# Mutating a minibinder against a bacterial pilin assembly protein

The target is a bacterial pilin assembly protein.

Target sequence: MNAKQFVENWVKLRSELLLSFMNAHEESEVAARIAALELTPKQHEQLRAILDSVLRDTMYTLLLGLDGAASIGGEQQTYTLHDESGNLISDCGELEAAAWEAFHGQDQAPEGD

Starting binder sequence: GREEKLELIEAARELAEELREAFREVVRGEAAERVDKAFDAFLKLLKAMEKALREGRGELREMSPEEVAAMLAAYFKFFAGRIKRILEQQ

Co-folded model of the target and the binder:
Amino acid sequence: MNAKQFVENWVKLRSELLLSFMNAHEESEVAARIAALELTPKQHEQLRAILDSVLRDTMYTLLLGLDGAASIGGEQQTYTLHDESGNLISDCGELEAAAWEAFHGQDQAPEGD
Amino acid sequence: GREEKLELIEAARELAEELREAFREVVRGEAAERVDKAFDAFLKLLKAMEKALREGRGELREMSPEEVAAMLAAYFKFFAGRIKRILEQQ
């Protein structure tokens, strides 16, 4: 697995988590708390957009932190990432540009159409 | 507008290139490779931002020039921290 494939998996995870949070039939605590708010359809879509932005910004910041391009918890380090077969995913700088492209370099929302 | 944002990003890229050349002249040994690799990564990021804005896509379109300048300053701050850490590990 290379850095681009790794980032693409984080993009997939962003979508999966968002769907999970917004689905009232999920048994997760987040889904249950959102359902309890009894939001109008407009408010529900506004919350979806907010949570999507939270996921995007959090995941992007974490990927930069893993690449040594940002701090995590006030500490900035260089990490090395390997897959289970020992292939290098990132050693320094492979994630930053790929993460920016995936999370900030594309149009973000369906309404952006 | 868009052209002003492009000028900011281009100026940042040119500054990073000048700094890269300066560091290549003074940093020696294993740290030199790590420093140069960090510059390559940072330049790749700035080039991705330029390309996206020129292609009319991505979030930079919705930012003001002032917001782009603040963003670039923040990226330079973290980049400077990365260089400092590499040099401290010699």
């Amino acid at each position: 697995m290379n850095a681009k494939q790794f980032v693409e998996n984080w993009v997939k995870l962003r979508s999966e988590l968002l769907l999970s949070f917004m689905n009232a039939h999920e048994e997760s605590e987040v889904a249950a708390r959102i359902a309890a708010l009894e939001l109008t359809p407009k408010q529900h879509e506004q919350l979806r957009a907010i949570l999507d932005s939270v996921l995007r910004d959090t995941m992007y910041t974490l990927l930069l932190g893993l690449d040594g391009a940002a701090s995590i918890g006030g500490e900035q380090q260089t990490y090395t990432l390997h897959d289970e077969s020992g292939n290098l995913i990132s050693d320094c700088g492979e994630l930053e540009a790929a993460a920016w492209e995936a999370f900030h370099g594309q149009d973000q929302a369906p309404e952006g159409d | 507008g868009r052209e002003e944002k492009l000028e900011l990003i281009e100026a940042a890229r040119e500054l990073a290139e000048e700094l890269r050349e300066a560091f290549r002249e003074v940093v020696r040994g294993e740290a030199a490779e790590r420093v140069d690799k960090a510059f390559d990564a940072f330049l790749k990021l700035l080039k991705a931002m330029e390309k996206a804005l020129r292609e009319g896509r991505g979030e930079l379109r919705e930012m003001s020039p002032e917001e782009v300048a603040a963003m670039l300053a923040a990226y330079f701050k973290f980049f400077a921290g990365r260089i400092k850490r590499i040099l401290e590990q010699q």

All structures and binding outcomes here were predicted by computer, and none was measured in an experiment.

## The binder's loop and second helix

The first design carried Arg61Leu, at a binder loop residue that formed a salt bridge with the target's Asp107. Versus the running best, at this point the starting binder, it was predicted to bind about equally well. Leucine made no lasting contact with the target, which suggested that the salt bridge contributed little. The mutation was not kept.

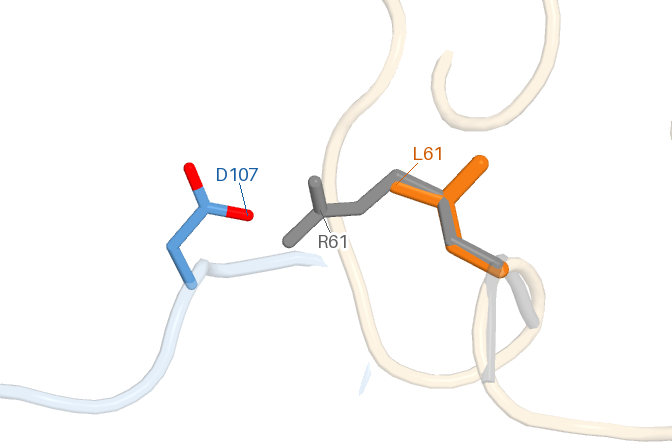
Arg61Leu and the target's Asp107, with the old side chain in gray, the new one in orange and target residues in blue. In every panel, a dashed line is a polar contact in that particular model; the description keeps to bonds found in a majority of the models.

Ala41Ser changed a helix 2 residue that rested against the target's Gly93. With this mutation, the binder appeared in the model to bind about as tightly. Serine kept that contact and added hydrogen bonds to the target's Gly93 backbone and Glu96. These may only have repaid the cost of stripping water from the polar groups. Alanine stayed.

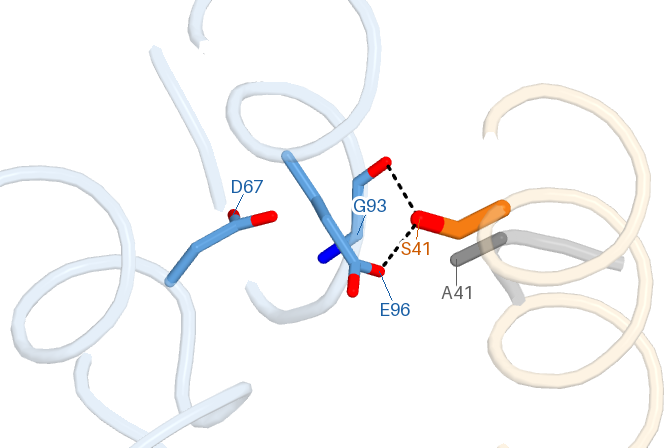
Ala41Ser with the target's Asp67, Gly93 and Glu96.

Ala52Asp replaced a small helix 2 side chain lying against the target's Trp100. Predicted binding went down sharply, and the mutation was discarded. The binder could no longer be placed reliably on the target. A carboxylate is costly to bury against an aromatic ring, and the acidic target may also have repelled it.

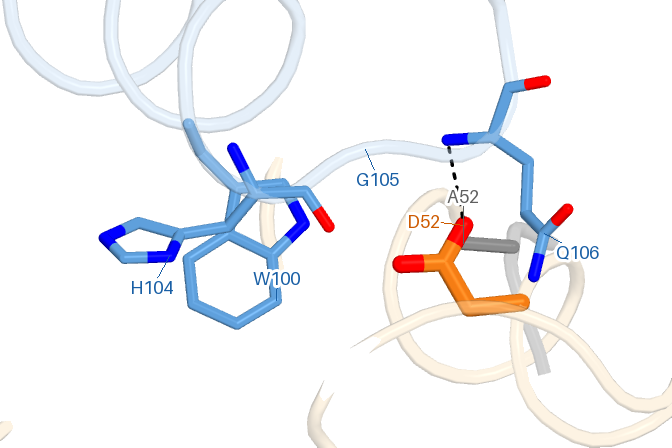
Ala52Asp with the target's Trp100, His104, Gly105 and Gln106.

Leu45Lys altered the helix 2 residue that nestled against the target's Glu96, Ala97 and Trp100. Versus the running best, this design was predicted to bind worse, so leucine stayed. Its position on the target was uncertain. Despite the nearby glutamate, the site probably needed nonpolar bulk more than a positive charge.

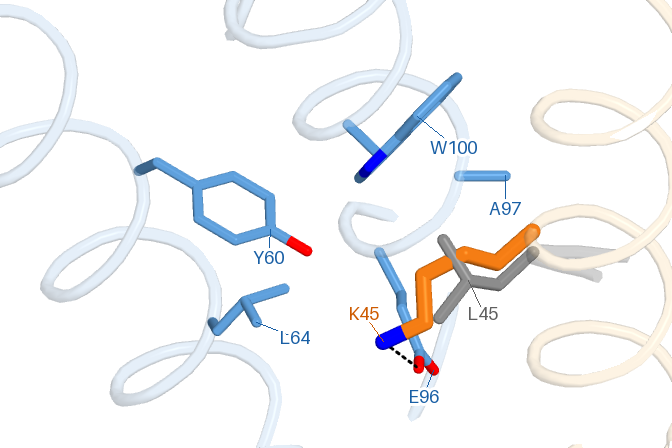
Leu45Lys with the target's Tyr60, Leu64, Glu96, Ala97 and Trp100.

## Helix 3 and the face opposite Trp100

Arg85Gly removed a helix 3 side chain that leaned on the target's Gln76 and hydrogen-bonded to its backbone. With glycine, the binder was predicted to hold the target about as tightly. No persistent contact remained at this position, so the arginine's interactions seemed dispensable. The running best was unchanged.

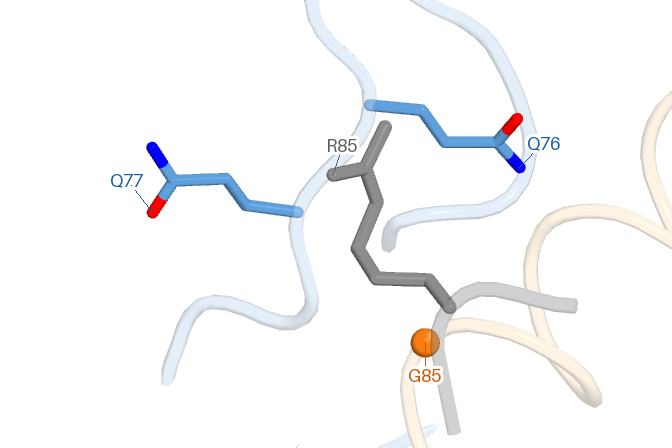
Arg85Gly with the target's Gln76 and Gln77.

Met49Ala shortened another helix 2 residue touching the target's Trp100. Computed binding went down, and methionine was retained. The model gave no dependable arrangement of the complex. Alanine was probably too short to cover the tryptophan's ring as methionine had.

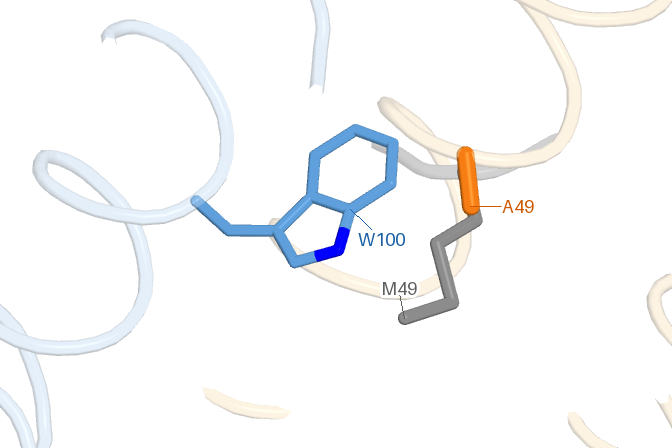
Met49Ala with the target's Trp100.

Leu45Phe returned to the binder leucine that met the target's Glu96, Ala97 and Trp100. Versus the running best, it was predicted to bind better, and it became the new running best. Phenylalanine touched the same residues, while the binder's Ala48 lost contact with Trp100. The broader ring probably filled the site more fully and, unlike lysine, brought no charge into it.

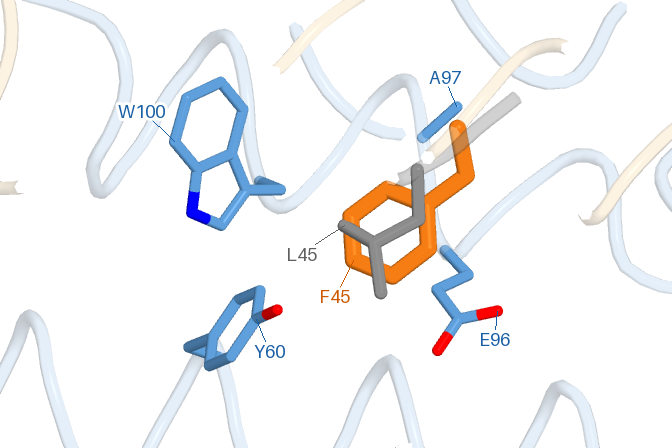
Leu45Phe with the target's Tyr60, Glu96, Ala97 and Trp100.

Phe78Lys changed a helix 3 residue that lay against the target's Ala69, Ala70 and Gln76 and hydrogen-bonded to Gln76 through its own backbone. With lysine, the modelled binder appeared to bind less tightly, so the mutation was dropped. Lysine only grazed the target's Leu64 and Ala69. The binder's Arg82 also lost contact with Ala69, and its Gln89 lost a hydrogen bond to the target's Thr78. The ring had likely helped seat helix 3 against this target loop.

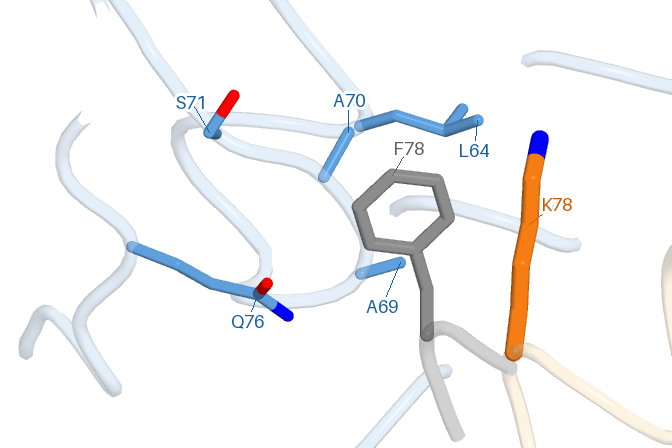
Phe78Lys with the target's Leu64, Ala69, Ala70, Ser71 and Gln76.

## Along helix 2 and into the loop

Arg34Ile was made on helix 2, where the arginine only brushed the target's Thr78 and Cys92. Predicted binding stayed about where it was. Isoleucine just reached Cys92, so neither side chain seemed to do much at the interface. Arginine remained.

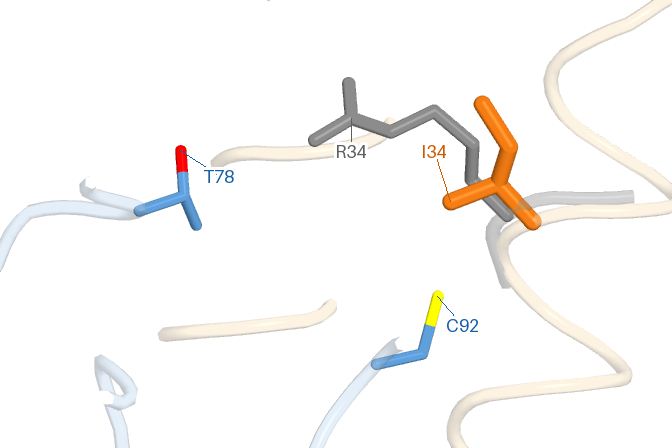
Arg34Ile with the target's Thr78 and Cys92.

Leu60Lys replaced a binder loop residue that sat against the target's Trp100. Versus the running best, this design was predicted to bind far worse and was set aside. No trustworthy binding geometry emerged. As at positions 45 and 52, the likely trouble was a charge placed in the nonpolar cluster around the tryptophan.

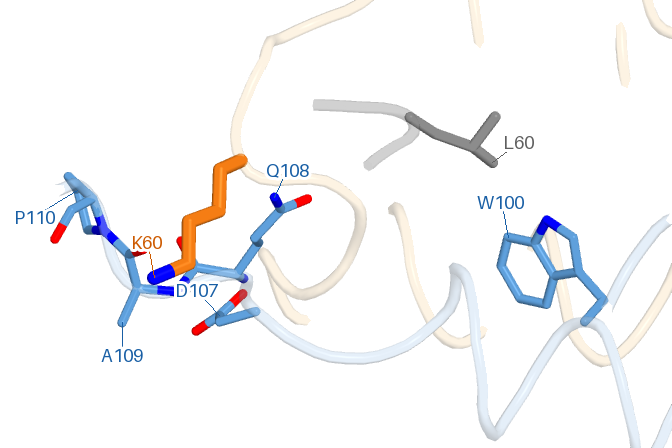
Leu60Lys, overlaid on the earlier design's pose, with the target's Trp100, Asp107, Gln108, Ala109 and Pro110.

Arg61Met revisited the binder arginine paired with the target's Asp107. With methionine, the binder was expected to bind about as tightly, and the running best stood. Methionine found no stable partner, and the binder's Arg85 lost its hydrogen bond to the target's Gln76 backbone. Together with the leucine result, this suggested that the salt bridge was optional.

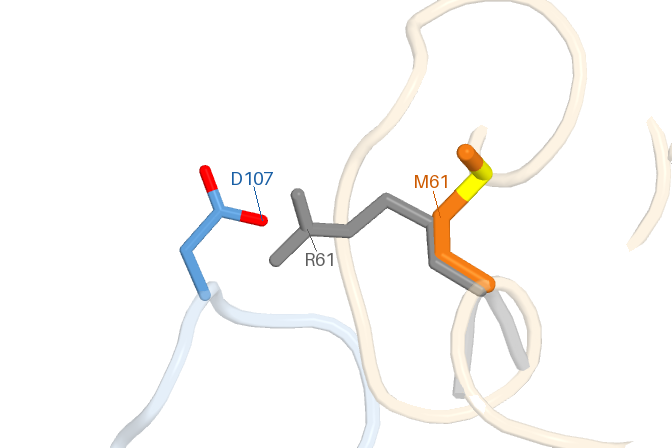
Arg61Met with the target's Asp107.

Met49Tyr put an aromatic ring in place of the binder methionine touching the target's Trp100. Computed binding fell steeply, so methionine again stayed. The model could not settle on how the proteins met. Since alanine had also fared poorly, the site seemed to need a side chain long enough to reach the tryptophan but slimmer and more flexible than tyrosine.

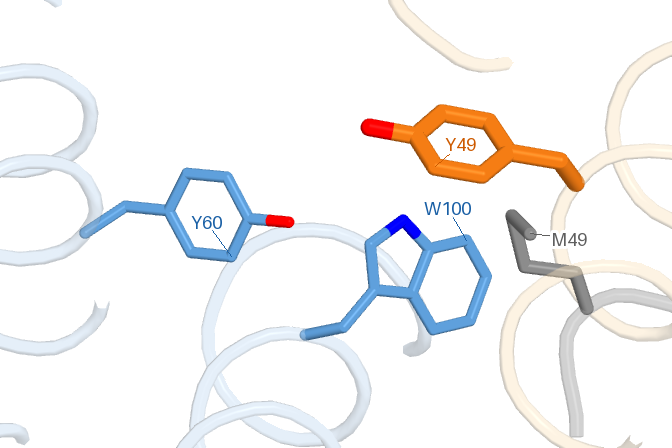
Met49Tyr with the target's Tyr60 and Trp100.

## The target's Cys92 loop and neighboring helices

Lys37Arg changed a helix 2 lysine that, in the running best, simply rested on the target's Cys92. Its salt bridges to the target's Asp91 and Glu94, seen in the starting complex, were absent there. Versus the running best, the design was predicted to bind better, and it was carried forward. Arginine formed those salt bridges and still touched Cys92, while the binder's Arg82 shifted from the target's Ala69 to Gly68. Renewed pairing with the acidic loop was a plausible source of the gain.

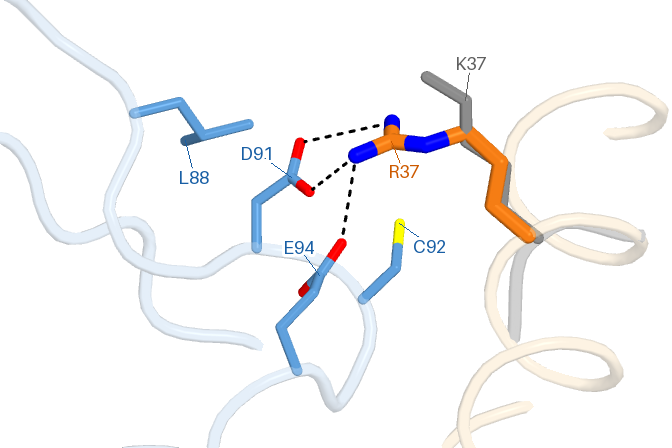
Lys37Arg with the target's Leu88, Asp91, Cys92 and Glu94.

Ala38Leu enlarged a helix 2 residue in only glancing contact with the target's Cys92. With leucine, the binder appeared in the prediction to bind much less tightly, and alanine was kept. Leucine pressed against Cys92, but the binder's Gln89 lost its hydrogen bond to the target's Thr78. The added bulk may have wedged the proteins apart where they already lay close.

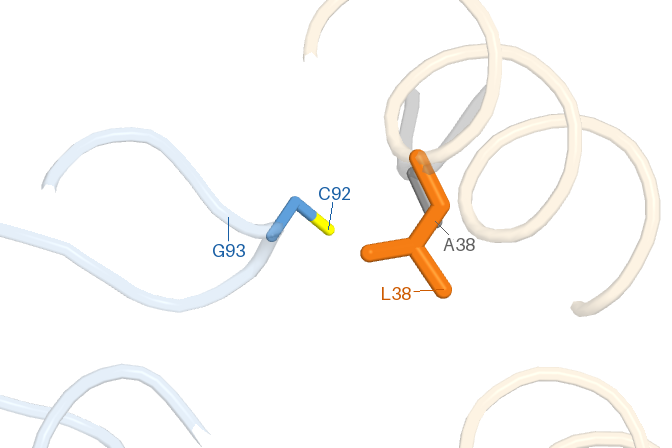
Ala38Leu with the target's Cys92 and Gly93.

Phe42Ile replaced a helix 2 ring that scarcely reached the target's Glu96. Predicted binding dropped a long way, and the mutation was rejected. Isoleucine made no consistent target contact. The binder's Phe78 lost its contact with the target's Ala70 and its backbone hydrogen bond to Gln76, while the binder's Arg82 traded a salt bridge to Asp67 for one to Glu96. The old direct contact was too faint to explain the loss, so Phe42 may have acted by holding helix 3 in position.

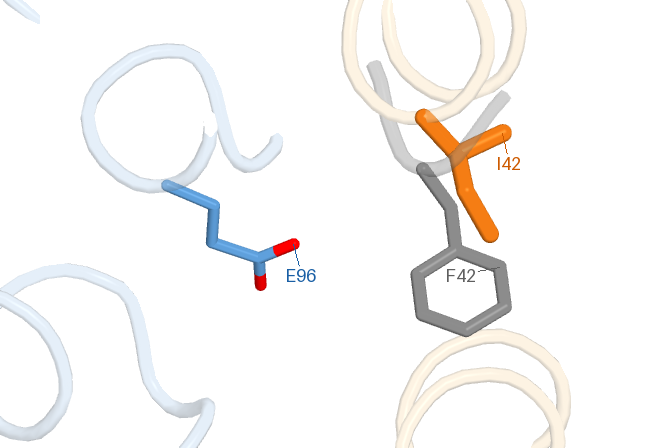
Phe42Ile with the target's Glu96.

Tyr75Ile changed the helix 3 residue that hydrogen-bonded to the target's Tyr60. Versus the running best, it was predicted to bind far worse, so tyrosine stayed. Isoleucine did not engage the target. The binder's Phe78 again lost its hold on Ala70 and Gln76, and its Gly58 lost a backbone hydrogen bond to the target's Asp107, although its Arg82 gained a hydrogen bond to the target's Thr78. Tyrosine probably anchored the wider interface, but this mutation could not separate the role of its hydroxyl from that of its ring.

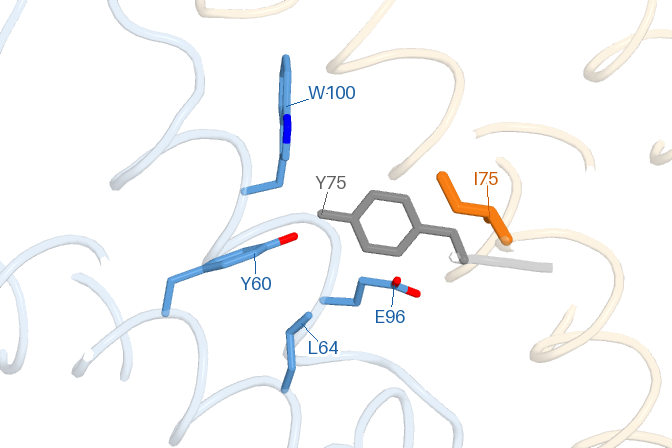
Tyr75Ile with the target's Tyr60, Leu64, Glu96 and Trp100.

Ala41Asn went back to the binder alanine beside the target's Gly93. With asparagine, the binder was predicted to bind more tightly, and this design became the running best. Asparagine hydrogen-bonded to the target's Cys92 backbone and lay along Gly93 and Glu94. Serine had also made hydrogen bonds, in an earlier background, without a predicted gain, so the longer amide's fit to this loop probably mattered more than polarity alone.

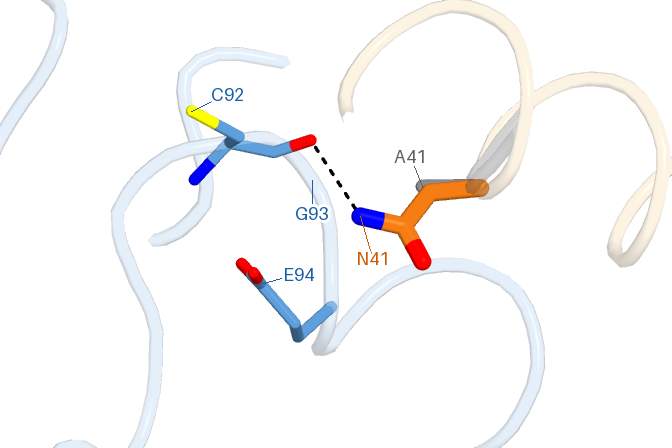
Ala41Asn with the target's Cys92, Gly93 and Glu94.

Arg37Lys reverted the binder arginine that touched the target's Cys92 and formed salt bridges with Asp91 and Glu94. Computed binding stayed essentially level, and arginine was retained. Lysine made the same contacts this time, now with Asn41 present. What seemed to count was a positive charge reaching the acidic residues, whichever side chain delivered it.

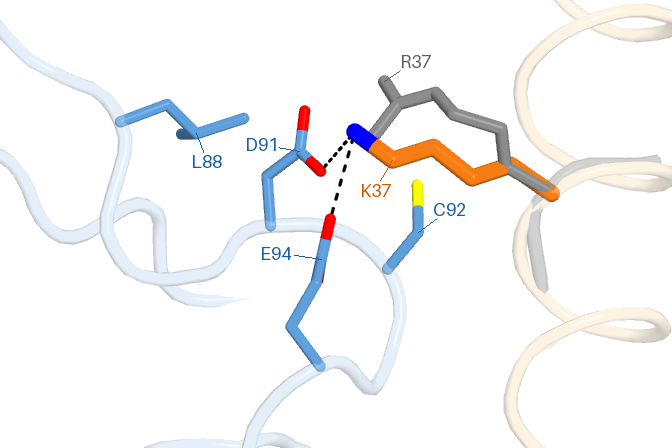
Arg37Lys with the target's Leu88, Asp91, Cys92 and Glu94.

## The interface as a whole

The best design overall was Lys37Arg/Ala41Asn/Leu45Phe. It was predicted to bind far better than the starting binder, with a confidently modelled interface.

Final binder sequence: GREEKLELIEAARELAEELREAFREVVRGEAAERVDRAFDNFLKFLKAMEKALREGRGELREMSPEEVAAMLAAYFKFFAGRIKRILEQQ

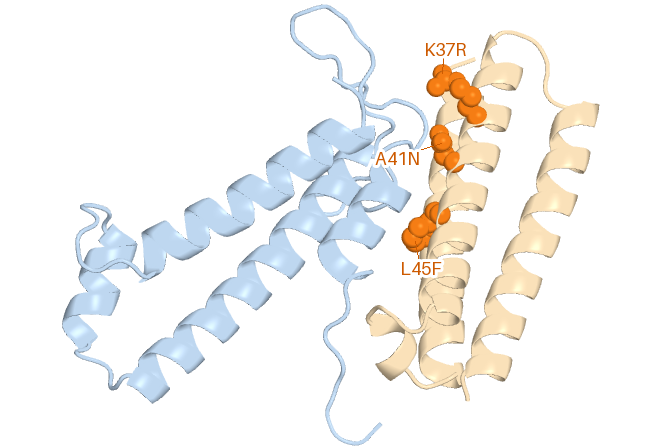
The final complex, with the target in pale blue, the binder in pale orange and the side chains that differ from the start as orange spheres.

The predictions favored a close-fitting nonpolar cluster around the target's Trp100, made of the binder's Phe45, Met49, Ala52 and Leu60. Size mattered by position: an aromatic ring improved on leucine at 45, whereas methionine beat both a smaller and a bulkier residue at 49. Along the target's Asp91 to Glu94 loop, they favored a positive charge at binder position 37, a small residue at 38 and asparagine at 41.

They also favored keeping the binder's other interface aromatics: Tyr75 opposite the target's Tyr60, Phe78 against Ala69 and Ala70, and Phe42, probably as internal support. The binder's Arg34, Arg61 and Arg85 could each be replaced with little predicted effect. The changes to avoid, by these predictions, were a charge in the Trp100 cluster or at binder position 78, extra bulk at 38, and the loss of the rings at 42 and 75.